The target is a nucleoside triphosphate pyrophosphatase from Alphaproteobacteria.

Target sequence: MSFLDKQKKELVLSSSSKNRKLILEKTGVPFEVFTPDICEFPLEKEDPIHMTKRLSFEKGLLAKKKFKKKFIISADTAVFSRKKIINKTRDIAQATLNLKILSGRRHKVYTGITFFTNSGKYYQYVCKSIVKFKLLDDKDIENYINTNEWKDCAGSYSIQGFAESFVELLSGSYSNVVGLPMHKIYNLLKSNKLI

Starting nanobody, numbered sequentially along the chain: EVQLVESGGGVVQPGGSLRLSCAASGFSVSTNAMYWYRQAAGIERELIARIFSSGSIGYVDSVKGRFTISRDNSENTMYLQMNSLRAEDTGLYYCAKVVRDSSDDWEVIWGQGTLVTVSS

Computed backbone of the complex, before any changes:
């Protein structure tokens, strides 16, 4: 088989996340990327499990309208600490506030996955990880803000970059914190004969 | 108690200058991160300048070279010197600080704002 020539792509990733694309590429399964355009903020008083299920479903449904006979993976990731969802931001003061909230504490990272089969049925899963940050002083936060890695990341940090220096404990899936839990994704692909 | 009071706004012609003040109480401006924001009518507040606890200063591109942030420890005041003002600089200017609230949570404290109008 020539490289990419005549290759049949049975799988779609519905995500604007570069990190989710990179994670899924590790499986070696050919896939297309669809970039959904939805509002990704929580509803009023919405809990993180409901939010990740709702948003992953909405992202997947948009892809389903275009790819009616393909498998679709979509995901949404929420960071939760002290009774609030720590939304992504591009604002420095808000990111500083977010990092101060996470400092010296455990927080939960939920990723909701919606999987549409090629027949149009769908299934949803939520994966949870726990992350503990060391106590962050002002210099730690200022150094991290200057990296720009925090922009548009749930919780205002990216564990794949400099912010791993803040992590004292990770319980659960690392790739779940990145944005796509590989152990669940592998099982979905295997069960559907995509791998 | 953390308080921020902005002053120094007014009406100025294009190309003119203004100096805004942010008088602070409840903390030292010399060792704390602080921010300048502006809000044009119908638009969300936008960051325009910041100074970190380290003294590191940053500006958004639209104000670089025209605006200068500074602080005066004896007055416990942060300033924004605004030169070469343009019509698009019109708006309500706020200073801000991230503080710990009474519930041991974090929040952003804002002043009431000072209005800058740039018009011929």
């Amino acid at each position: 088989m020539s490289f990419l020539d005549k290759q049949k792509k049975e799988l779609v990733l519905s995500s604007s996340s570069k990190n989710r694309k990179l994670i899924l590429e590790k499986t070696g399964v050919p896939f297309e990327v669809f970039t959904p355009d939805i509002c990704e903020f929580p509803l009023e008083k919405e809990d993180p499990i409901h939010m990740t299920k709702r948003l992953s479903f909405e992202k997947g449904l948009l892809a389903k309208k275009k790819f009616k006979k393909k498998f679709i993976i979509s995901a949404d990731t929420a960071v939760f600490s002290r009774k609030k969802i720590i939304n992504k931001t591009r604002d420095i003061a808000q990111a500083t506030l977010n990092l101060k909230i996470l400092s010296g504490r455990r927080h939960k990272v939920y990723t909701g996955i919606t999987f549409f089969t090629n027949s149009g049925k769908y299934y949803q899963y939520v994966c949870k990880s726990i992350v503990k940050f060391k106590l962050l002083d002002d210099k730690d936060i200022e150094n991290y803000i200057n990296t720009n890695e925090w922009k548009d990341c749930a919780g205002s940090y990216s564990i794949q970059g400099f912010a791993e220096s803040f992590v004292e404990l990770l319980s659960g899936s690392y790739s779940n914190v990145v944005g796509l839990p590989m152990h669940k994704i592998y099982n979905l692909l295997k069960s559907n004969k995509l791998i | 108690e953390v308080q921020l009071v902005e002053s120094g706004g007014g009406v100025v012609q294009p190309g003119g200058s203004l100096r805004l003040s942010c008088a602070a109480s409840g903390f030292s401006v010399s060792t704390n991160a602080m921010y300048w924001y502006r809000q044009a009518a119908g638009i969300e507040r936008e960051l325009i300048a910041r100074i970190f606890s380290s003294g590191s200063i940053g500006y958004v591109d639209s104000v670089k070279g025209r605006f200068t942030i500074s602080r005066d420890n004896s007055e416990n005041t942060m300033y924004l010197q605004m030169n070469s003002l343009r019509a698009e600089d019109t708006g309500l200017y706020y200073c801000a600080k991230v503080v710990r609230d009474s519930s041991d949570d974090w929040e952003v404290i804002w002043g009431q704002g000072t209005l800058v109008t740039v018009s011929s």

All structures and binding outcomes here come from computation, and none has been measured.

The first candidate carries E107→L in the binder's CDR3. Relative to the starting design, it seems to leave predicted complex formation about the same. The glutamate only grazes L97 on a target helix, and leucine does no more. A hydrophobic side chain presumably gains little from a hydrophobic neighbor unless the two pack closely. The starting sequence remains the working design.

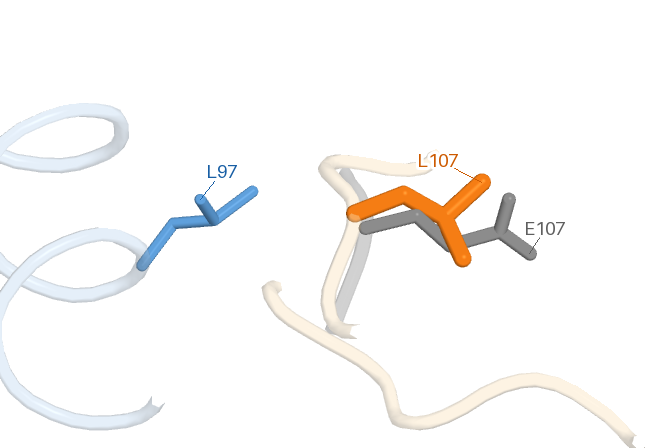
E107→L beside target L97, with the old side chain in gray, the new one in orange and the target in blue. The close-ups each come from a single predicted structure, whose polar contacts are dashed; the discussion ignores those that don't recur across predictions.

In silico, the affinity of the D105→N candidate declines relative to the working design. Binder D105 forms a salt bridge with R82 in a target loop. Asparagine has nearly the same shape but no charge, so losing that attraction is the likely cost, although the new complex is too uncertain to inspect. The aspartate stays.

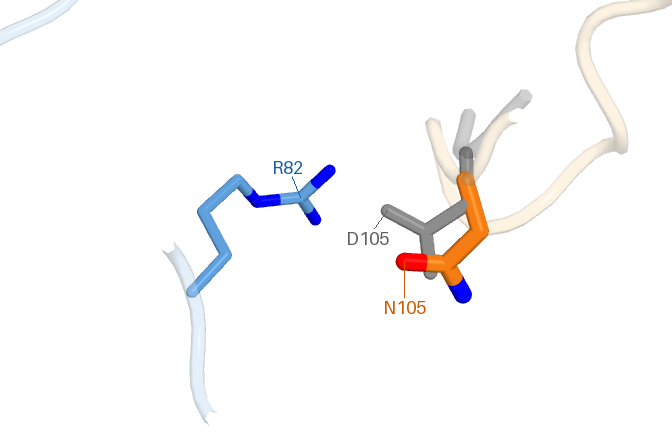
The binder's D105→N substitution with target R82.

When S103→Y is applied, predicted binding weakens. This CDR3 serine lies at the edge of the interface, just brushing target R82, and the tyrosine candidate has no reliable placement. The ring may be hard to accommodate, but so faint a contact does not explain the result. Serine is retained.

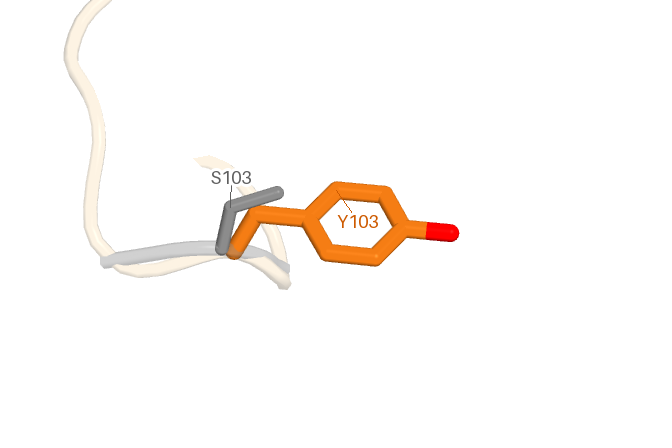
S103→Y in the binder, with no target residue near enough to be drawn.

W106→D is predicted to impair binding severely. In the working design, this CDR3 tryptophan lies against target L97, K100 and I101 and makes a hydrogen bond to the backbone of K100. A small, charged aspartate can neither cover that largely nonpolar helical surface nor donate the bond, which may be why no dependable complex emerges. The substitution is dropped.

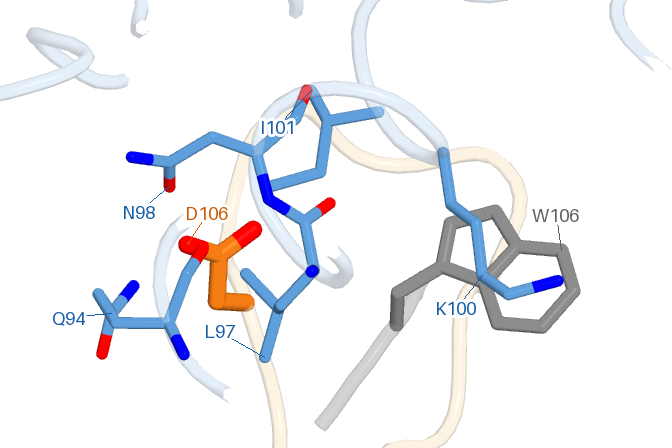
W106→D laid onto the earlier design's pose, with target Q94, L97, N98, K100 and I101.

Relative to the working design, D105→E/E107→Y is predicted to favor complex formation. Where the binder's aspartate pairs with target R82, the longer glutamate forms salt bridges with both R82 and K84. Binder Y107, like the glutamate it replaces, hardly meets target L97. Over in CDR2, binder S53 gives up a hydrogen bond to target E142 and gains packing against target D138.

Keeping the negative charge while extending its reach is a plausible explanation, but neither substitution is tested alone, so the credit belongs to the pair. Both enter the working design.

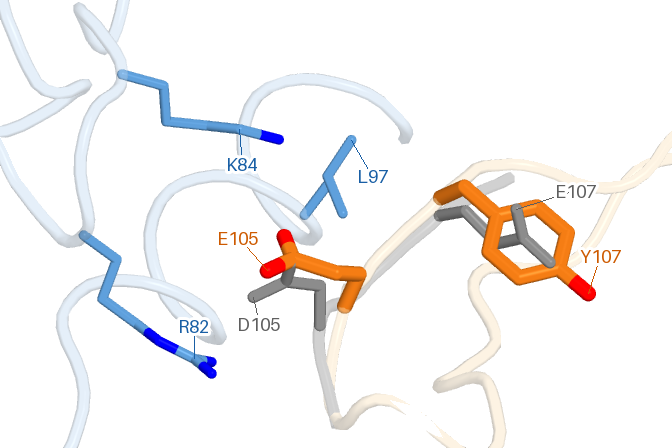
D105→E/E107→Y with target R82, K84 and L97.

The computed affinity of the W106→K candidate falls far below that of the new working design. Lysine has a hydrocarbon stem, but a thin, flexible chain is probably a poor replacement for a broad ring against target L97, K100 and I101. It also brings positive charge toward that target lysine. The candidate cannot be placed with confidence and is set aside.

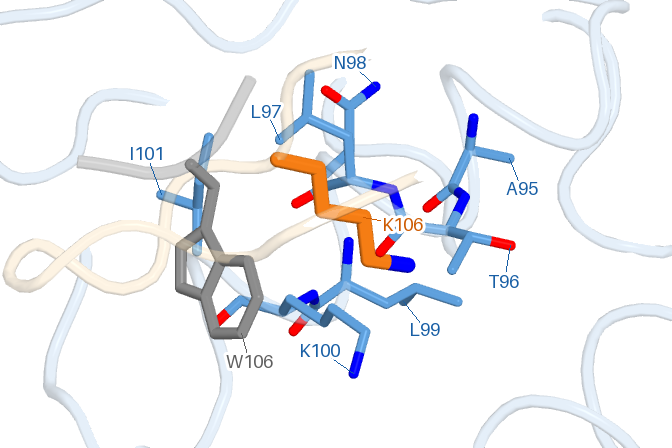
W106→K superimposed on the earlier design's pose, along target residues A95 to I101.

With F52→L/D104→S, contact with the target is expected to weaken greatly. Binder F52, in CDR2, rests against target E142 and I145, while binder D104, in CDR3, has a backbone hydrogen bond with target R82. Leucine offers less packing surface than phenylalanine, and serine removes a charge. With simultaneous changes and no trustworthy structure, the loss cannot be assigned to either, and neither is kept.

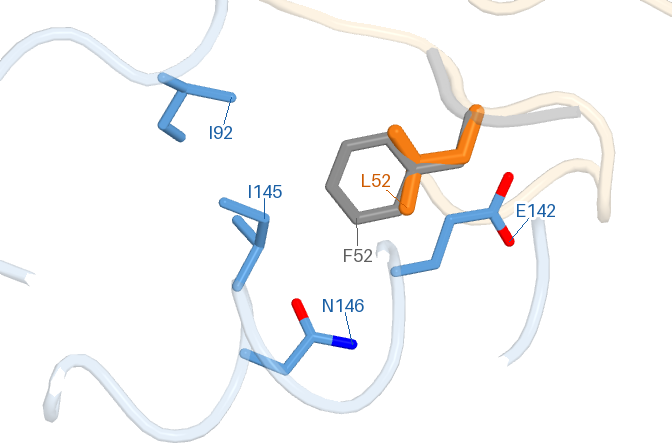
F52→L laid onto the earlier design's pose, with target I92, E142, I145 and N146.

W106→R probably impairs binding, and the predicted loss is large. Arginine has a flat end group and can donate hydrogen bonds, yet it yields no credible bound arrangement. The inference is that those features are not enough, and that the target surface at L97, K100 and I101 suits the large, uncharged indole ring. The working design keeps its tryptophan.

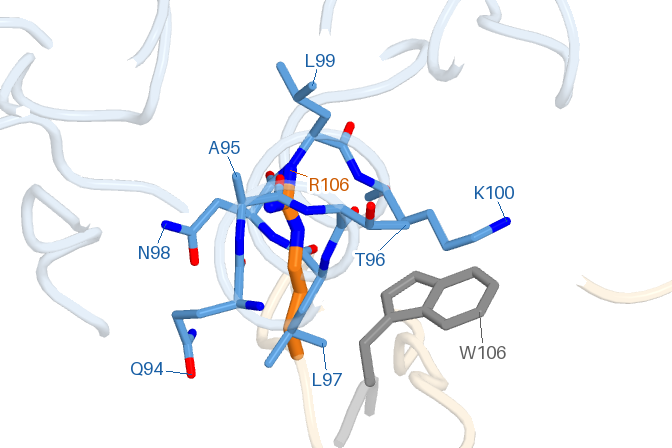
W106→R overlaid on the earlier design's pose, along target residues Q94 to K100.

Compared with the working design, V108→Y seems to disfavor the modelled complex strongly. This CDR3 valine makes only glancing contact with target L97, so there is little direct interaction to lose. More likely the rigid, bulky tyrosine does not fit beside the helix, though its position is too uncertain to confirm a clash. It is not carried forward.

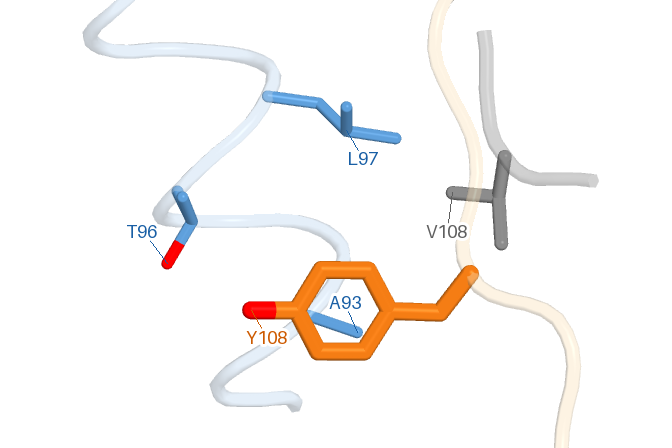
V108→Y with target A93, T96 and L97.

In silico, the R50→Q/W106→I candidate's affinity drops sharply. Binder R50, in CDR2, has a hydrogen bond to target N146 in the working design, and binder W106 covers target L97, K100 and I101. Isoleucine is hydrophobic, but it is smaller than tryptophan and its side chain cannot bond to the target backbone at K100. No convincing complex is obtained. The result agrees with the other tryptophan replacements, although R50→Q may contribute, and both substitutions are discarded.

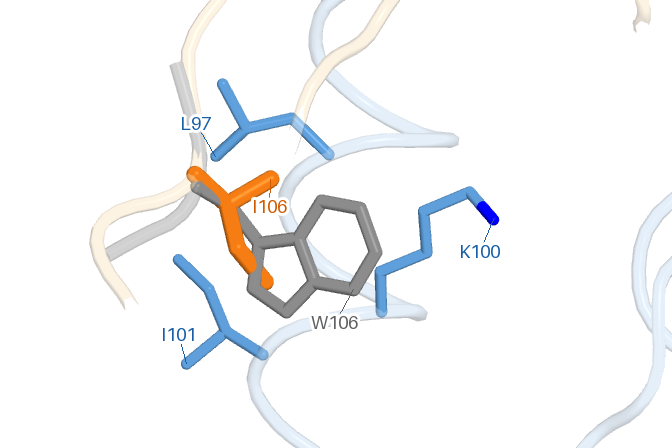
W106→I with target L97, K100 and I101.

When E105→T is applied, the binder's hold on the target is expected to weaken. The glutamate's salt bridges to target R82 and K84 disappear, and the short, neutral threonine finds no lasting partner. Together with the asparagine result, this suggests that position 105 needs a negative charge facing the target's basic loop, and that polarity alone will not do. Glutamate stays.

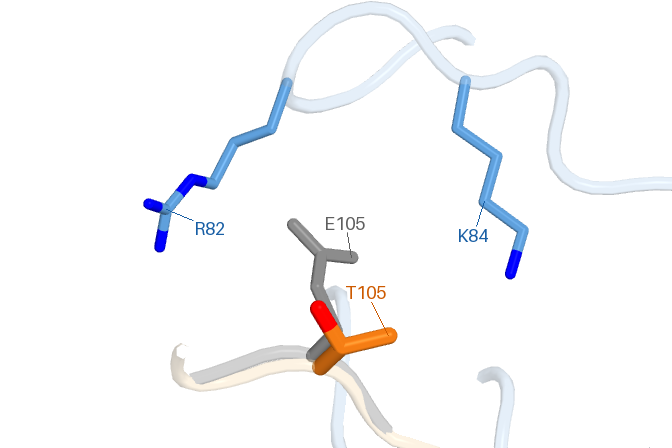
E105→T with target R82 and K84.

V108→L is predicted to improve binding. Valine only skims target L97, whereas leucine settles against target A93, although binder V98 loses its packing on target T96. Compare this with tyrosine at the same position: a modestly longer, flexible aliphatic side chain apparently reaches the helix without demanding the room that an aromatic ring needs. L108 joins the working design.

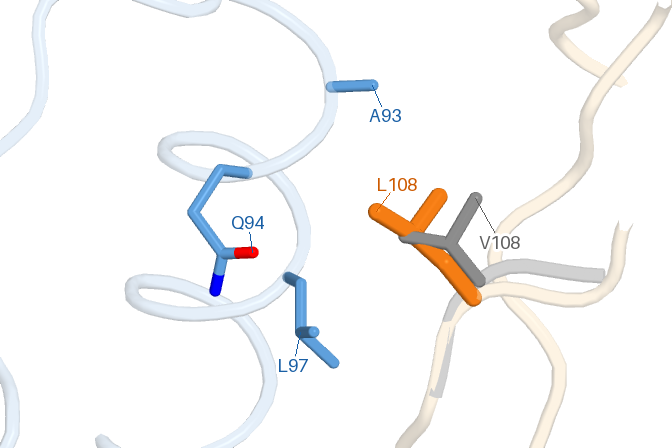
V108→L with target A93, Q94 and L97.

Against this working design, V98→G/D104→E is predicted to disfavor complex formation by a wide margin. Binder V98, in CDR3, sits against target L97 and K100. Binder D104 has salt bridges to target R82 and R105, plus a backbone hydrogen bond with the former. Glycine removes a packing side chain and may loosen the loop, while glutamate moves the charge outward. The resulting complex is too poorly defined to separate these effects, and the pair is rejected.

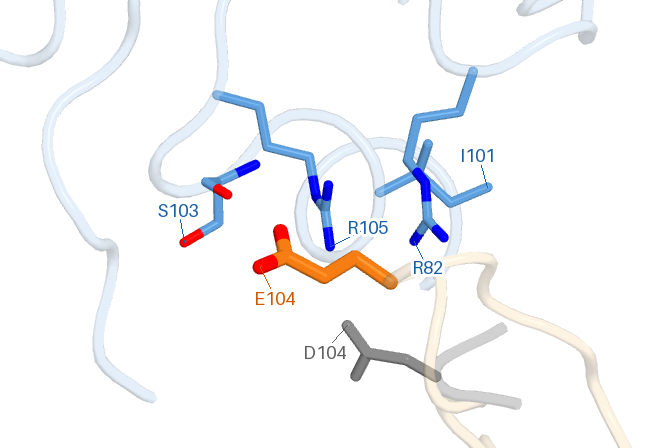
D104→E laid onto the earlier design's pose, with target R82, I101, S103 and R105.

The modelled affinity of the V98→I candidate improves over the working design. Isoleucine preserves the valine's contacts with target L97 and K100 and restores packing against target T96. It has the same branching near the backbone and one more carbon, so it plausibly fills space along the helix without disturbing the loop. I98 is carried forward.

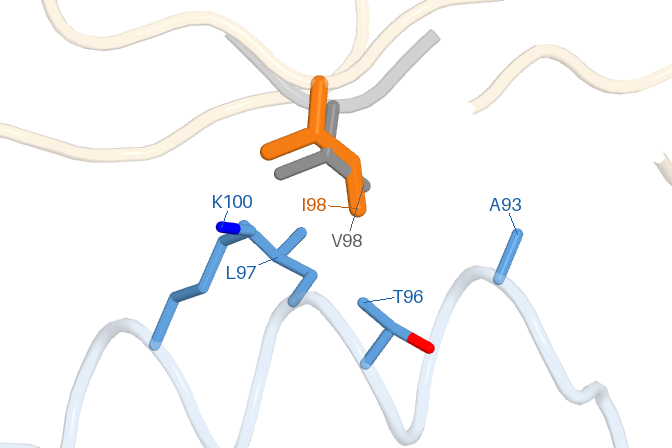
V98→I with target A93, T96, L97 and K100.

With D104→G, predicted binding persists essentially unchanged. The aspartate has a salt bridge to target R105 and a backbone hydrogen bond with target R82, and glycine maintains no stable contact at all. The contacts alone would suggest a loss. Perhaps these polar interactions are worth little more than the interactions with water that they replace. The working design is left as it is.

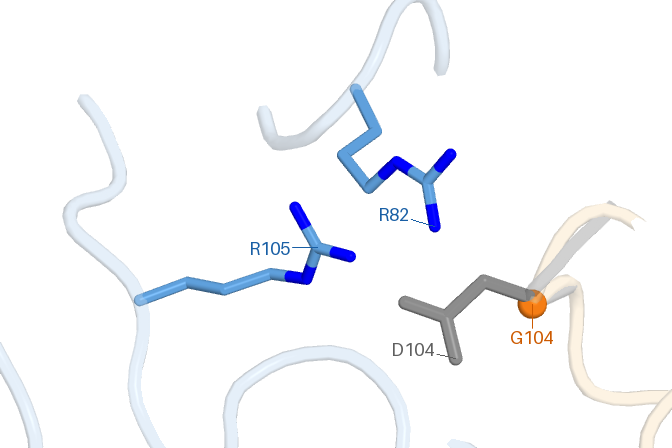
D104→G with target R82 and R105.

R50→A probably makes little difference to computed binding. In the current working design, the arginine only lightly touches target I92 and N146. Alanine has no persistent contact, while binder S56 gains a hydrogen bond to target E142. Either the long side chain contributes little or the new bond offsets its removal. The substitution is not adopted.

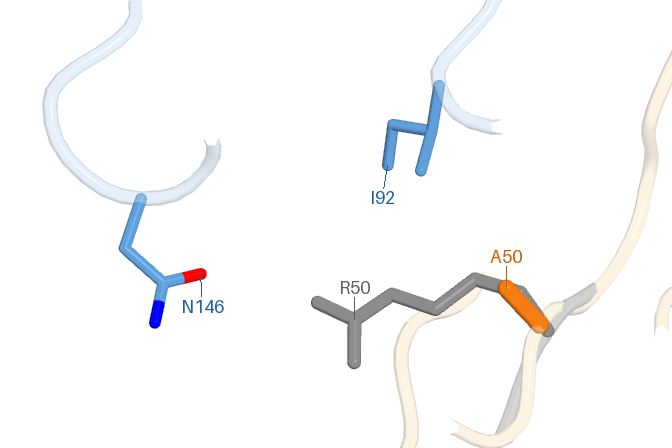
R50→A with target I92 and N146.

Relative to the working design, D104→Y seems to leave predicted complex formation unaffected. Tyrosine trades the aspartate's salt bridge and backbone hydrogen bond for slight contact with target R82 and R105. Since side chains as different as glycine and tyrosine are both tolerated, this position appears to matter much less than binder E105 beside it. D104 remains.

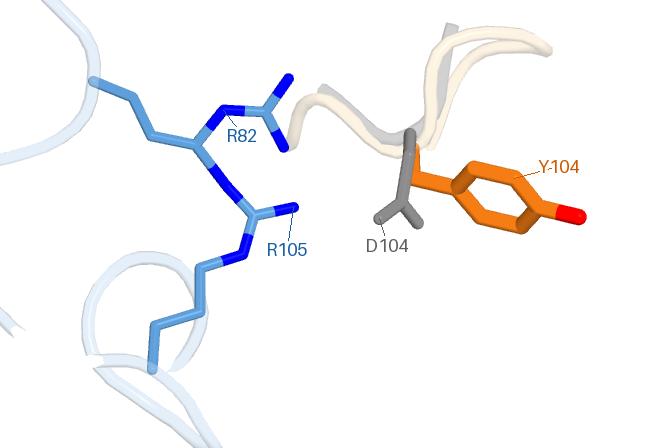
D104→Y with target R82 and R105.

In silico, the R50→L candidate's affinity is on par with the working design. Leucine packs against target I92, which the arginine merely grazes, and binder S56 again gains a hydrogen bond to target E142. However, binder F52 loses its own packing on target I92. A new contact may add nothing overall when it comes at a neighbor's expense. R50 stays.

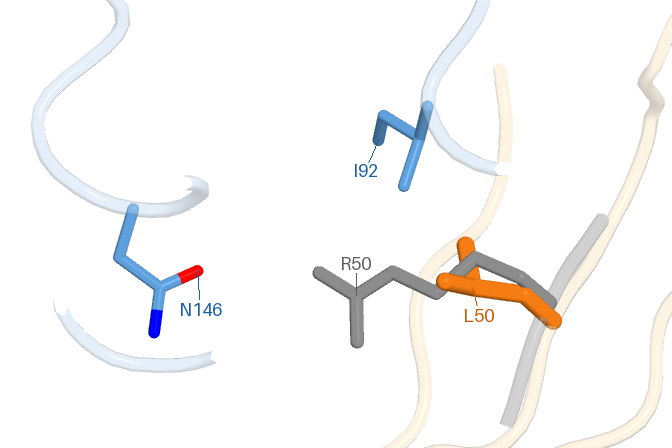
R50→L with target I92 and N146.

The best design overall carries V98→I/D105→E/E107→Y/V108→L. It is predicted to bind far better than the starting design, and its interface is modelled with confidence.

Final sequence: EVQLVESGGGVVQPGGSLRLSCAASGFSVSTNAMYWYRQAAGIERELIARIFSSGSIGYVDSVKGRFTISRDNSENTMYLQMNSLRAEDTGLYYCAKIVRDSSDEWYLIWGQGTLVTVSS

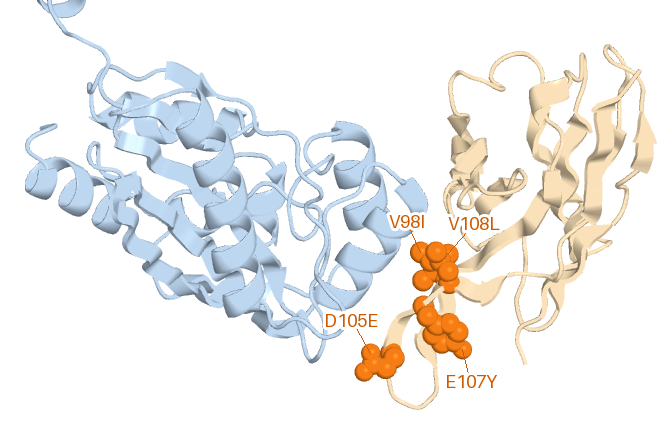
The whole final complex, with the target in pale blue, the binder in pale orange and the side chains that differ from the start as orange spheres.

The predictions favor, above all, a CDR3 that fits hydrophobic side chains closely against the target's helical surface from A93 to I101. Binder position 106 prefers tryptophan to every replacement tried; in the final complex it lies on target K100 and I101 and bonds to the K100 backbone. Positions 98 and 108 favor medium-sized aliphatic residues, with binder I98 against target T96, L97 and K100, and binder L108 against target L97 in the final model. Position 105 favors an acidic side chain paired with target R82. Its additional bridge to target K84 is absent from the final model and is therefore less certain.

The rest of the modelled interface comes from outside CDR3. Binder Y35, Y37 and L47 cover the target stretch from D91 to A93, binder F52 lies against target I92, E142 and I145, and binder S53 and S54 make hydrogen bonds to target D138 and E142, respectively. None of these is varied alone, so the case for aromatic or aliphatic packing and small hydroxyl groups here rests mainly on the structures.

Binder positions 50, 104 and 107 tolerate the single substitutions tried, with no clear predicted gain. The predictions disfavor charged residues at 106, neutral polar residues at 105 and tyrosine at 103 or 108. Shrinking the side chain at 52 or 98 also looks risky, although that evidence comes only from paired substitutions.